Target, acetolactate synthase from Planctomycetota bacterium: MTMMHTITVVLDAQAATIQRLLGVVRRRGFELMRLDVSRTCSDGLFQARLRVRGSRRAETLIRQIANIVEVQQVALIQAASIRAA

Starting antibody Fv, with heavy (HC) and light (LC) chains each numbered sequentially: VH: EVQLVESGGDLVKPGGSLKLSCAASGFTVINYRMSWVRQTPDKRLEWVATIRKGSDETYYPDTVKGRFTISRDNAKNTLYLQMSSLKSEDTAMYYCTRHGPSPFEGGGGMDYWGQGTSVTVSS VL: NIMMTQSPSSLAVSAGEKVTMNCKSSQSLYDSIFEANSLAWYQQKPGQSPKLLIYWASNRYSGVPDRFTGSGSGTDFTLTISSVQTEDLAVYYCHQDLSPSSQTFGGGTKLEIK

This is the structural model for those sequences.
Amino acid sequence: MTMMHTITVVLDAQAATIQRLLGVVRRRGFELMRLDVSRTCSDGLFQARLRVRGSRRAETLIRQIANIVEVQQVALIQAASIRAA
Amino acid sequence: EVQLVESGGDLVKPGGSLKLSCAASGFTVINYRMSWVRQTPDKRLEWVATIRKGSDETYYPDTVKGRFTISRDNAKNTLYLQMSSLKSEDTAMYYCTRHGPSPFEGGGGMDYWGQGTSVTVSS
Amino acid sequence: NIMMTQSPSSLAVSAGEKVTMNCKSSQSLYDSIFEANSLAWYQQKPGQSPKLLIYWASNRYSGVPDRFTGSGSGTDFTLTISSVQTEDLAVYYCHQDLSPSSQTFGGGTKLEIK
């Protein structure tokens, strides 16, 4: 079953950090549908909101994102299911 | 297996100093937000220090700011709490804690705690 | 500084009964970045270290029995044990972690089993 997931990530605002995040998304077989990145009010942090689509369980993606040392916190915002096309 | 083992608790006089250690195994401390939490004799829990994942940025409540310093040694996979200018109200069991980084690993909650090390500050 | 108030301070029930305990914060614990309340519940059995039960107000930590339910939002939160077991004898603490510079525990609720 293909599902849409919204993921919020707070991460260090360094040159390669967004690239590393997107690399994990791709390697885990998720399609990136939307990416919003903004600097938080805190020094040196990005807030990234990702909308991804995939049929694999989001748990493995979330654990891999959390393993990135520059990622401070990751959350799965309420998932909405989509039927497989 | 994740384990946290505190050591270094002792009896000290007011104004004294003490350094607590927390040996971590089963995970790499730099990859997790880590905290010290103390439990006073009346069983209240008080947060006393946090060190950020991936950096040396640290945070403290006003009650200990300027007196306590959290640090870690990544090579030894060990967390420290350096305490100075100790007061009788610092008497407590001191716990080392790990915060979960994701909704599947505790959502920022302290998912692992050590057994604690006892600190007594008295004349 | 966010104050956390728990009630009752203690209670005693028979095994099998439903228990509800409350936690109030002096300001909202809603985190707009994560769209969740930054509230956790911990269980401390006699002679043991605290253990995480509930995070983000309502998510059960791995291995926590489903008789434990967290609920609430904003400033008012509840931990419910639907059918208390003898091993649930403990002190229960709520905890807020809304910002990196502030963490606060409630004063605890002691649960005794008759």

All structures and binding outcomes here are computed predictions, and none has been measured.

## Design 1: HC Tyr59Lys + HC Phe104Tyr + LC Ile33Leu

HC Tyr59 has no steady target contact, while HC Phe104, in CDR-H3, packs against Glu59 and Ile62 on a target helix. LC Ile33, in CDR-L1, rests on target Gln47 and hydrogen-bonds to Arg49 through the backbone.

In the modelled complex, this variant is predicted to bind more favorably than the starting design, and it becomes the baseline. HC Tyr104 keeps the helix contacts and adds target Arg63, LC Leu33 adds packing and a backbone hydrogen bond with target Thr8, and HC Lys59 stays clear. Broader coverage may help, but no single mutation can take the credit.

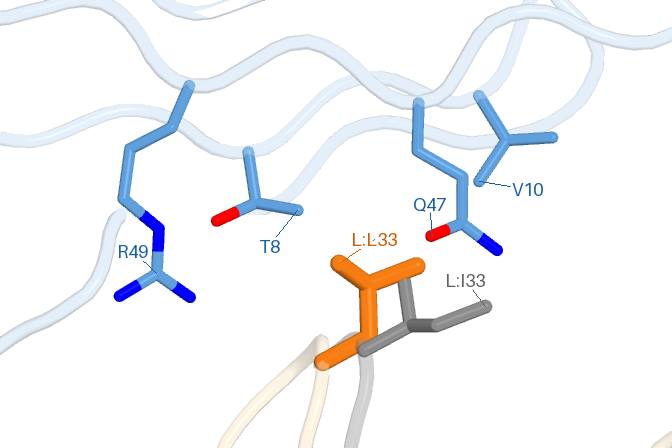
LC Ile33Leu, with the old side chain gray, the new one orange, and target Thr8, Val10, Gln47 and Arg49 blue. Throughout, dashed lines are the polar contacts of just the one model drawn; the text follows the consensus of the predictions, so the two can differ.

## Design 2: LC Phe34His

LC Phe34 lies across the target's strands, touching Thr8, Val10, Gln73, Val74 and Ala75.

After this mutation, the binder is predicted to hold the target far more loosely than the baseline does. No reliable pose emerges, so there are no new contacts to inspect. Histidine keeps a ring but adds polar nitrogens, which may be costly to bury against this partly hydrophobic patch.

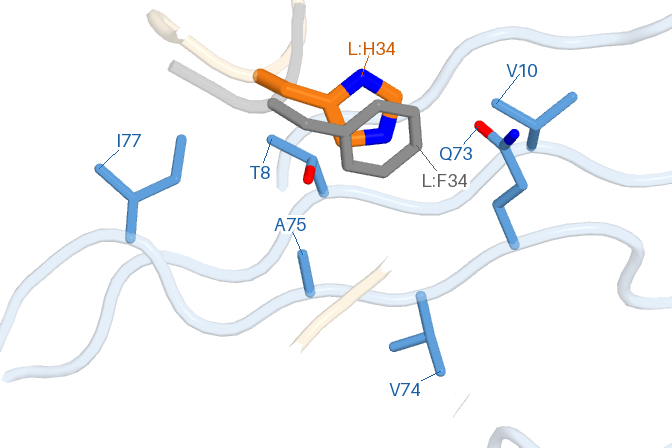
LC Phe34His beside target Thr8, Val10, Gln73, Val74 and Ala75.

## Design 3: HC Ser102Pro

HC Ser102 sits between two prolines in CDR-H3 and only grazes target Arg63 and Ala66.

When it comes to this mutation, predicted binding gets worse, and the binder cannot be placed with confidence. A third consecutive proline removes a backbone NH and restricts the chain, which could keep the loop from fitting the target.

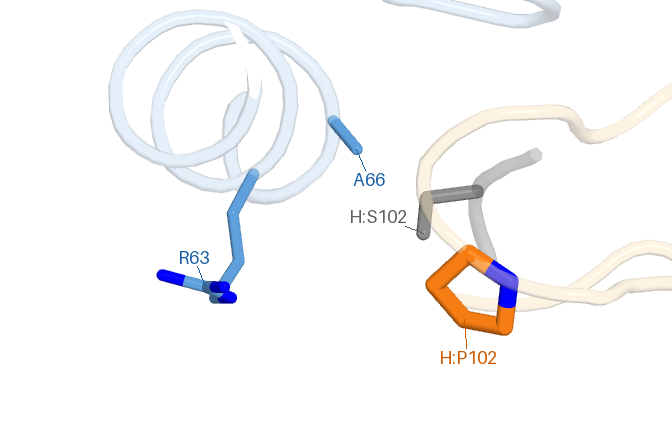
HC Ser102Pro near target Arg63 and Ala66.

## Design 4: HC Ser102Val + LC Phe34Leu + LC Asn59Ser

HC Ser102 brushes the target helix, LC Phe34 covers the strand patch, and LC Asn59, in CDR-L2, has no lasting contact.

This variant behaves as a compromised binder in the predictions, so the baseline stands. HC Val102 packs against target Ile62 and Arg63, LC Leu34 keeps only Val10 and Gln73, and LC Ser59 remains uninvolved. The pose shifts, and HC Tyr104 loses target Arg63. That rearrangement may outweigh the new packing, but the three mutations cannot be judged separately.

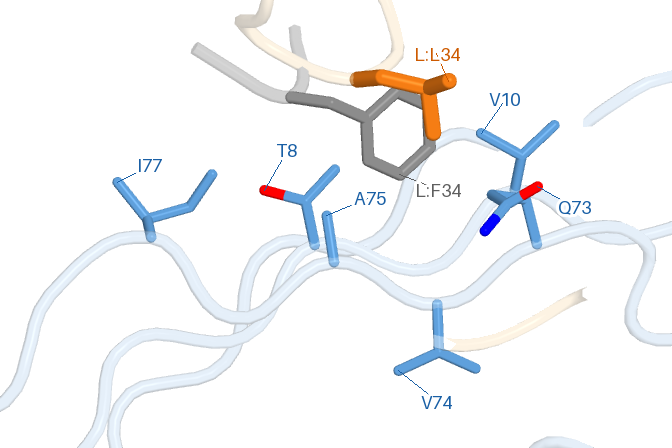
LC Phe34Leu beside target Thr8, Val10, Gln73, Val74 and Ala75.

## Design 5: LC Phe34Ile

Here the LC Phe34 ring, which spans target Thr8, Val10 and Gln73 through Ala75, gives way to a β-branched side chain.

With this mutation installed, the design is expected to be a superior binder, and it becomes the baseline. LC Ile34 touches only target Gln73, but HC Pro101 now packs against Ala66 and makes backbone hydrogen bonds with Gln73 and Val74. Although some other contacts lapse, a compact nonpolar residue may let CDR-H3 settle against the strand. Leucine brought no gain in design 4, so either shape matters or the accompanying mutations masked a benefit.

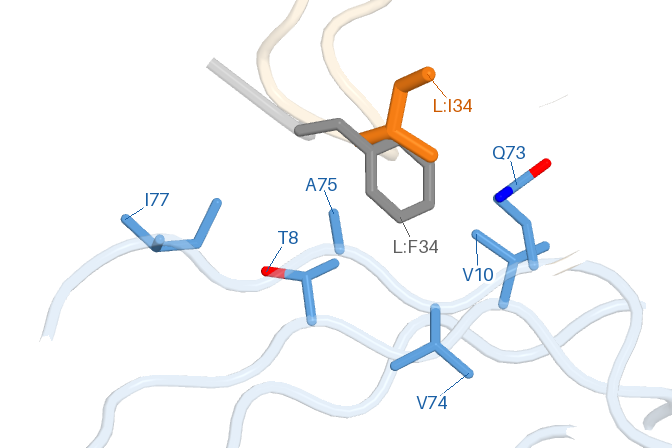
LC Phe34Ile beside target Thr8, Val10, Gln73, Val74 and Ala75.

## Design 6: LC Asn37Glu

LC Asn37 belongs to CDR-L1 but makes no steady contact with the target.

In complex with the target, the variant is predicted to bind about as favorably as the baseline, and the mutation is not kept. LC Glu37 also stays out of reach, so its negative charge probably finds no partner on the target.

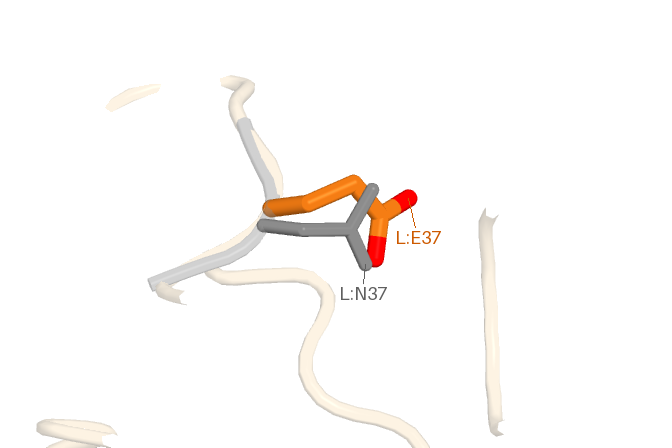
LC Asn37Glu, with no target residue close enough to be drawn.

## Design 7: HC Gly109Ala

HC Gly109 lies in a glycine-rich stretch of CDR-H3, without a stable target contact.

After this mutation, the modelled binder grips more tightly than the baseline does and replaces it. HC Ala109 makes no steady contact either. However, HC Gly107 gains a backbone hydrogen bond to target Gln73 and HC Pro103 packs against Val74, while HC Pro101 leaves Ala66. Alanine allows fewer backbone conformations than glycine, so it may steady the loop in a useful shape.

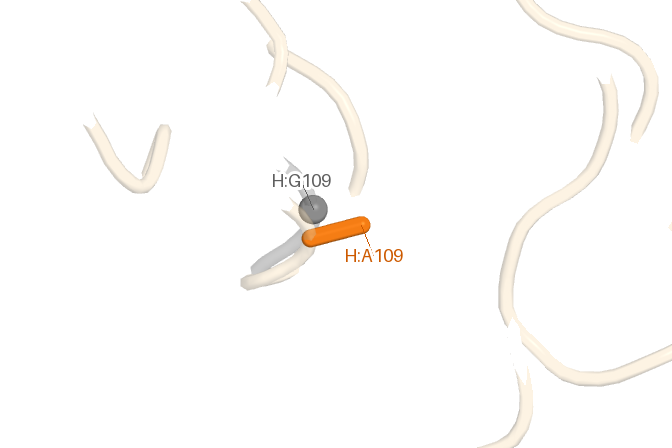
HC Gly109Ala, with no target residue near enough to appear.

## Design 8: HC Pro103Leu

HC Pro103 packs against target Ile62 and Val74, bridging helix and strand.

With leucine here, predicted binding gets much worse. HC Leu103 forms a backbone hydrogen bond with target Val74 and packs against Leu76, but gives up proline's packing partners. HC Tyr104 also loses target Arg63. The compact, rigid ring probably both fits this spot and positions its neighbors, which a longer, flexible side chain may not do.

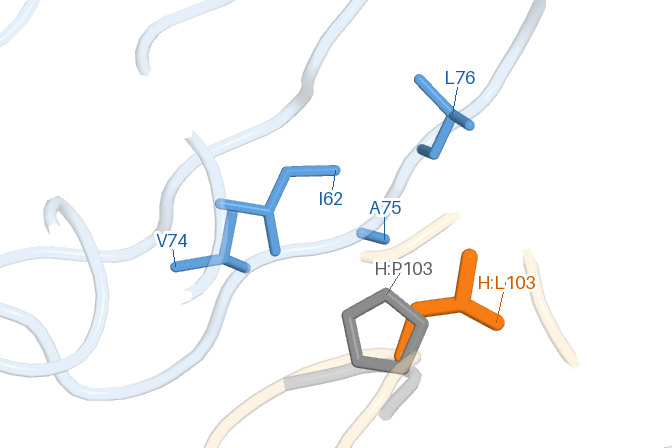
HC Pro103Leu among target Ile62, Val74, Ala75 and Leu76.

## Design 9: HC Arg52Glu + HC Gly54Leu + HC Pro101Tyr

In CDR-H2, HC Arg52 forms a salt bridge with target Asp12 and packs against Gln72, while HC Gly54 skims Val69. HC Pro101 makes backbone hydrogen bonds with target Gln73 and Val74.

The variant is predicted to behave as a severely compromised binder, with no dependable pose. Glutamate could repel target Asp12, leucine could crowd Val69, and tyrosine could reshape CDR-H3. Any of these might be responsible.

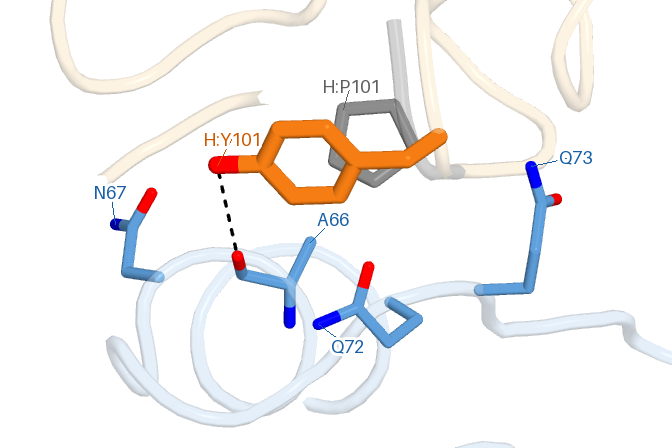
HC Pro101Tyr near target Ala66, Asn67, Gln72 and Gln73.

## Design 10: HC Ser102Asn

In the current baseline, HC Ser102 lightly touches target Ile62, Ala66 and Val74.

With asparagine installed, the design is expected to be a roughly equivalent binder, and serine is retained. HC Asn102 only brushes target Arg63 and Ala66. HC Glu105 gains a salt bridge with target Arg63, but HC Pro101 loses its hydrogen bonds to the strand, so gains and losses may cancel.

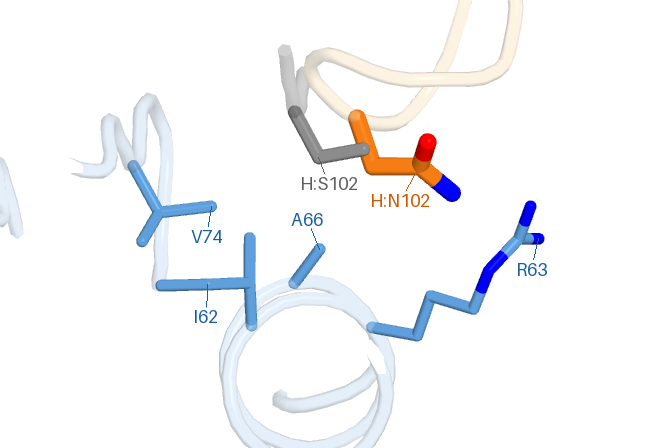
HC Ser102Asn near target Ile62, Arg63, Ala66 and Val74.

## Design 11: HC Pro103Ile

Isoleucine now replaces the HC Pro103 ring that rests on target Ile62 and Val74.

In the modelled complex, this variant is predicted to bind far less favorably than the baseline. Like leucine, HC Ile103 hydrogen-bonds to the backbone of target Val74 and packs against Leu76 instead. HC Pro101 and HC Gly107 both lose their bonds to target Gln73. The similar results suggest that proline's geometry matters more here than hydrophobic bulk.

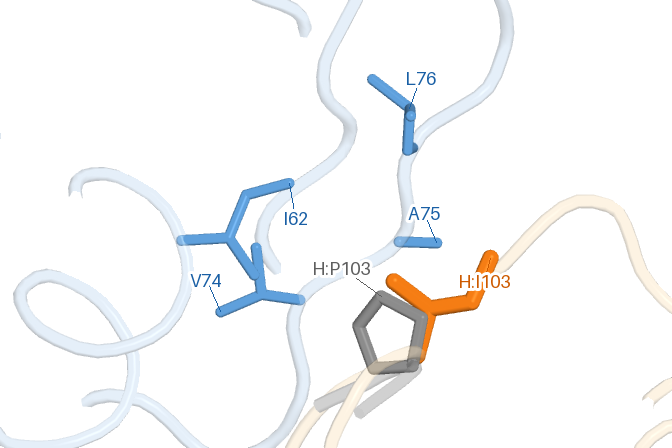
HC Pro103Ile among target Ile62, Val74, Ala75 and Leu76.

## Design 12: HC Lys53Trp + HC Pro103Leu + LC Leu33Thr

HC Lys53 hydrogen-bonds to the backbone of target Ala66, Ile68 and Val71, packs against Val69 and Val71, and makes a backbone bond to Gln72. HC Pro103 contacts target Ile62 and Val74, and LC Leu33 now lies on target Thr40 and Gln47.

After these mutations, the binder is predicted to hold on much more loosely than the baseline does, and its placement is uncertain. Tryptophan cannot offer lysine's charged amine to several backbone carbonyls, and threonine has less surface for packing. Yet HC Pro103Leu alone already causes a large predicted loss, so the other two are not shown to be harmful.

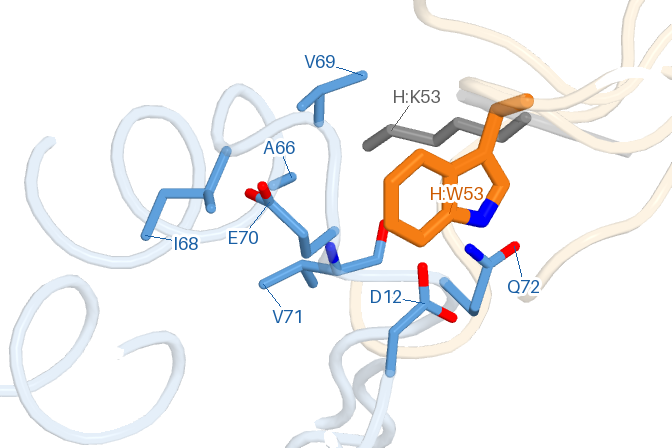
HC Lys53Trp, laid onto the earlier design's pose, near target Ala66, Ile68, Val69, Val71 and Gln72.

## Design 13: HC Gly54Lys

HC Gly54 sits next to HC Lys53 and just reaches Val69 in a target loop.

As for this mutation, computed binding gets far worse. HC Lys54 packs against target Val69, but HC Lys53 loses its backbone bond to Gln72, and more distant contacts with Arg63 and Ile77 disappear. Glycine may provide clearance or a backbone turn that larger residues cannot, which would also fit design 9.

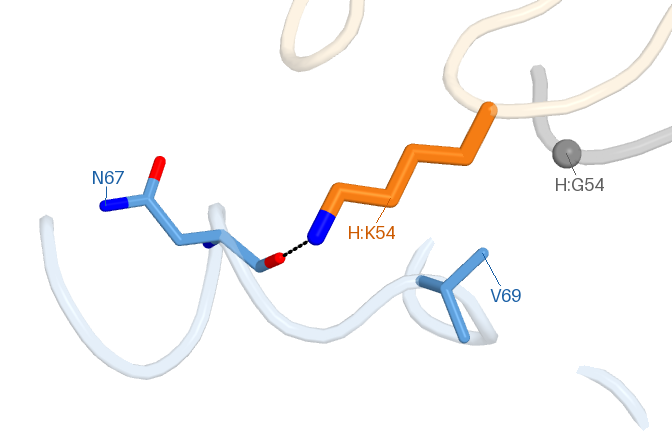
HC Gly54Lys near target Asn67 and Val69.

## Design 14: HC Tyr104Asn

HC Tyr104 lies along the target helix, against Glu59, Ile62 and Arg63.

The variant behaves as a much poorer binder than the baseline in the predictions. HC Asn104 only grazes target Glu59 and Arg63, and HC Pro103 loses both Ile62 and Val74. A short polar side chain probably cannot replace the ring's broad surface, leaving the loop poorly supported.

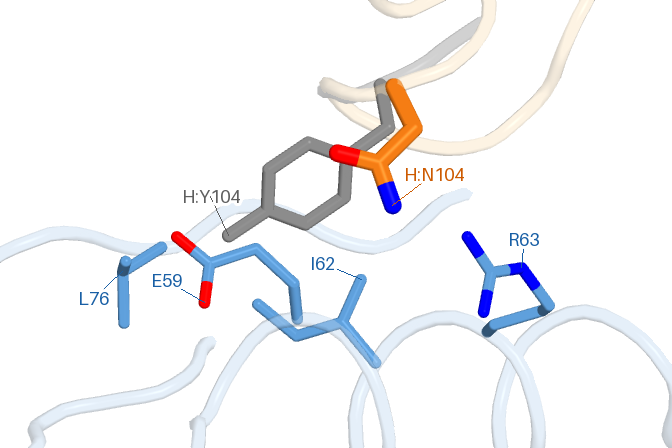
HC Tyr104Asn near target Glu59, Ile62, Arg63 and Leu76.

## Design 15: HC Tyr104Pro

Proline takes the place of HC Tyr104, whose ring covers target Glu59, Ile62 and Arg63.

With this mutation installed, the design is expected to be a far inferior binder, and no convincing pose is found. Proline lacks the aromatic ring's reach and constrains the backbone, either of which could unseat the loop.

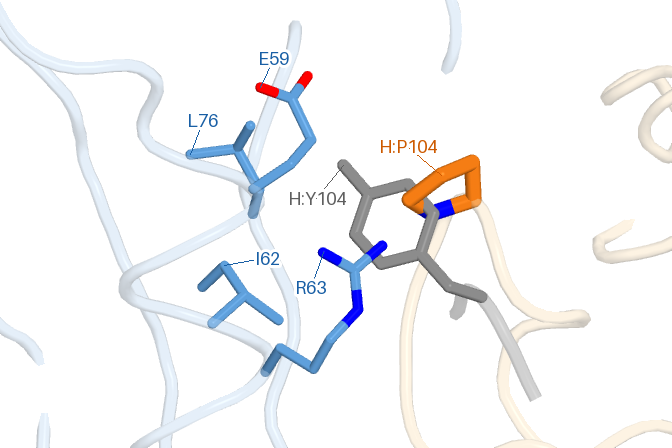
HC Tyr104Pro near target Glu59, Ile62, Arg63 and Leu76.

## What the predictions favor

The best design is design 7, carrying HC Tyr59Lys + HC Phe104Tyr + HC Gly109Ala + LC Ile33Leu + LC Phe34Ile. It is predicted to bind far better than the start, though its modelled interface is only moderately confident.

Final sequence: VH: EVQLVESGGDLVKPGGSLKLSCAASGFTVINYRMSWVRQTPDKRLEWVATIRKGSDETKYPDTVKGRFTISRDNAKNTLYLQMSSLKSEDTAMYYCTRHGPSPYEGGGAMDYWGQGTSVTVSS VL: NIMMTQSPSSLAVSAGEKVTMNCKSSQSLYDSLIEANSLAWYQQKPGQSPKLLIYWASNRYSGVPDRFTGSGSGTDFTLTISSVQTEDLAVYYCHQDLSPSSQTFGGGTKLEIK

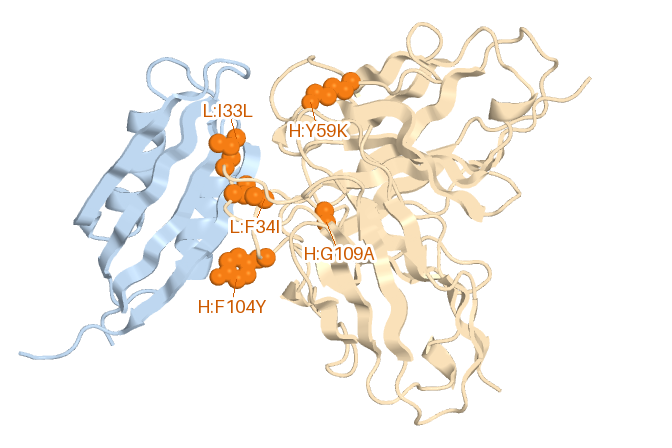
The whole final complex, with the target pale blue, the binder pale orange, and side chains that differ from the start as orange spheres.

Against the target's helix and neighboring strand, the predictions favor an aromatic ring at HC 104 and proline at HC 103. HC Pro101 and HC Gly107 add backbone hydrogen bonds to that strand, apparently helped by alanine at HC 109 and a compact, nonpolar isoleucine at LC 34.

In CDR-H2, the modelled interface uses positive side chains: HC Arg52 for target Asp12, and HC Lys53 for the backbone around target Ile68. On the light chain, LC Leu33 packs against target Thr40 and Gln47, and LC Glu35 pairs with target Arg49. These roles rest mainly on contacts, since none was tested alone.

The predictions argue against histidine at LC 34, lysine in place of HC Gly54, proline at HC 102, leucine or isoleucine at HC 103, and asparagine or proline at HC 104. Overall, they favor preserving the fit of the loops over adding a local contact that displaces its neighbors.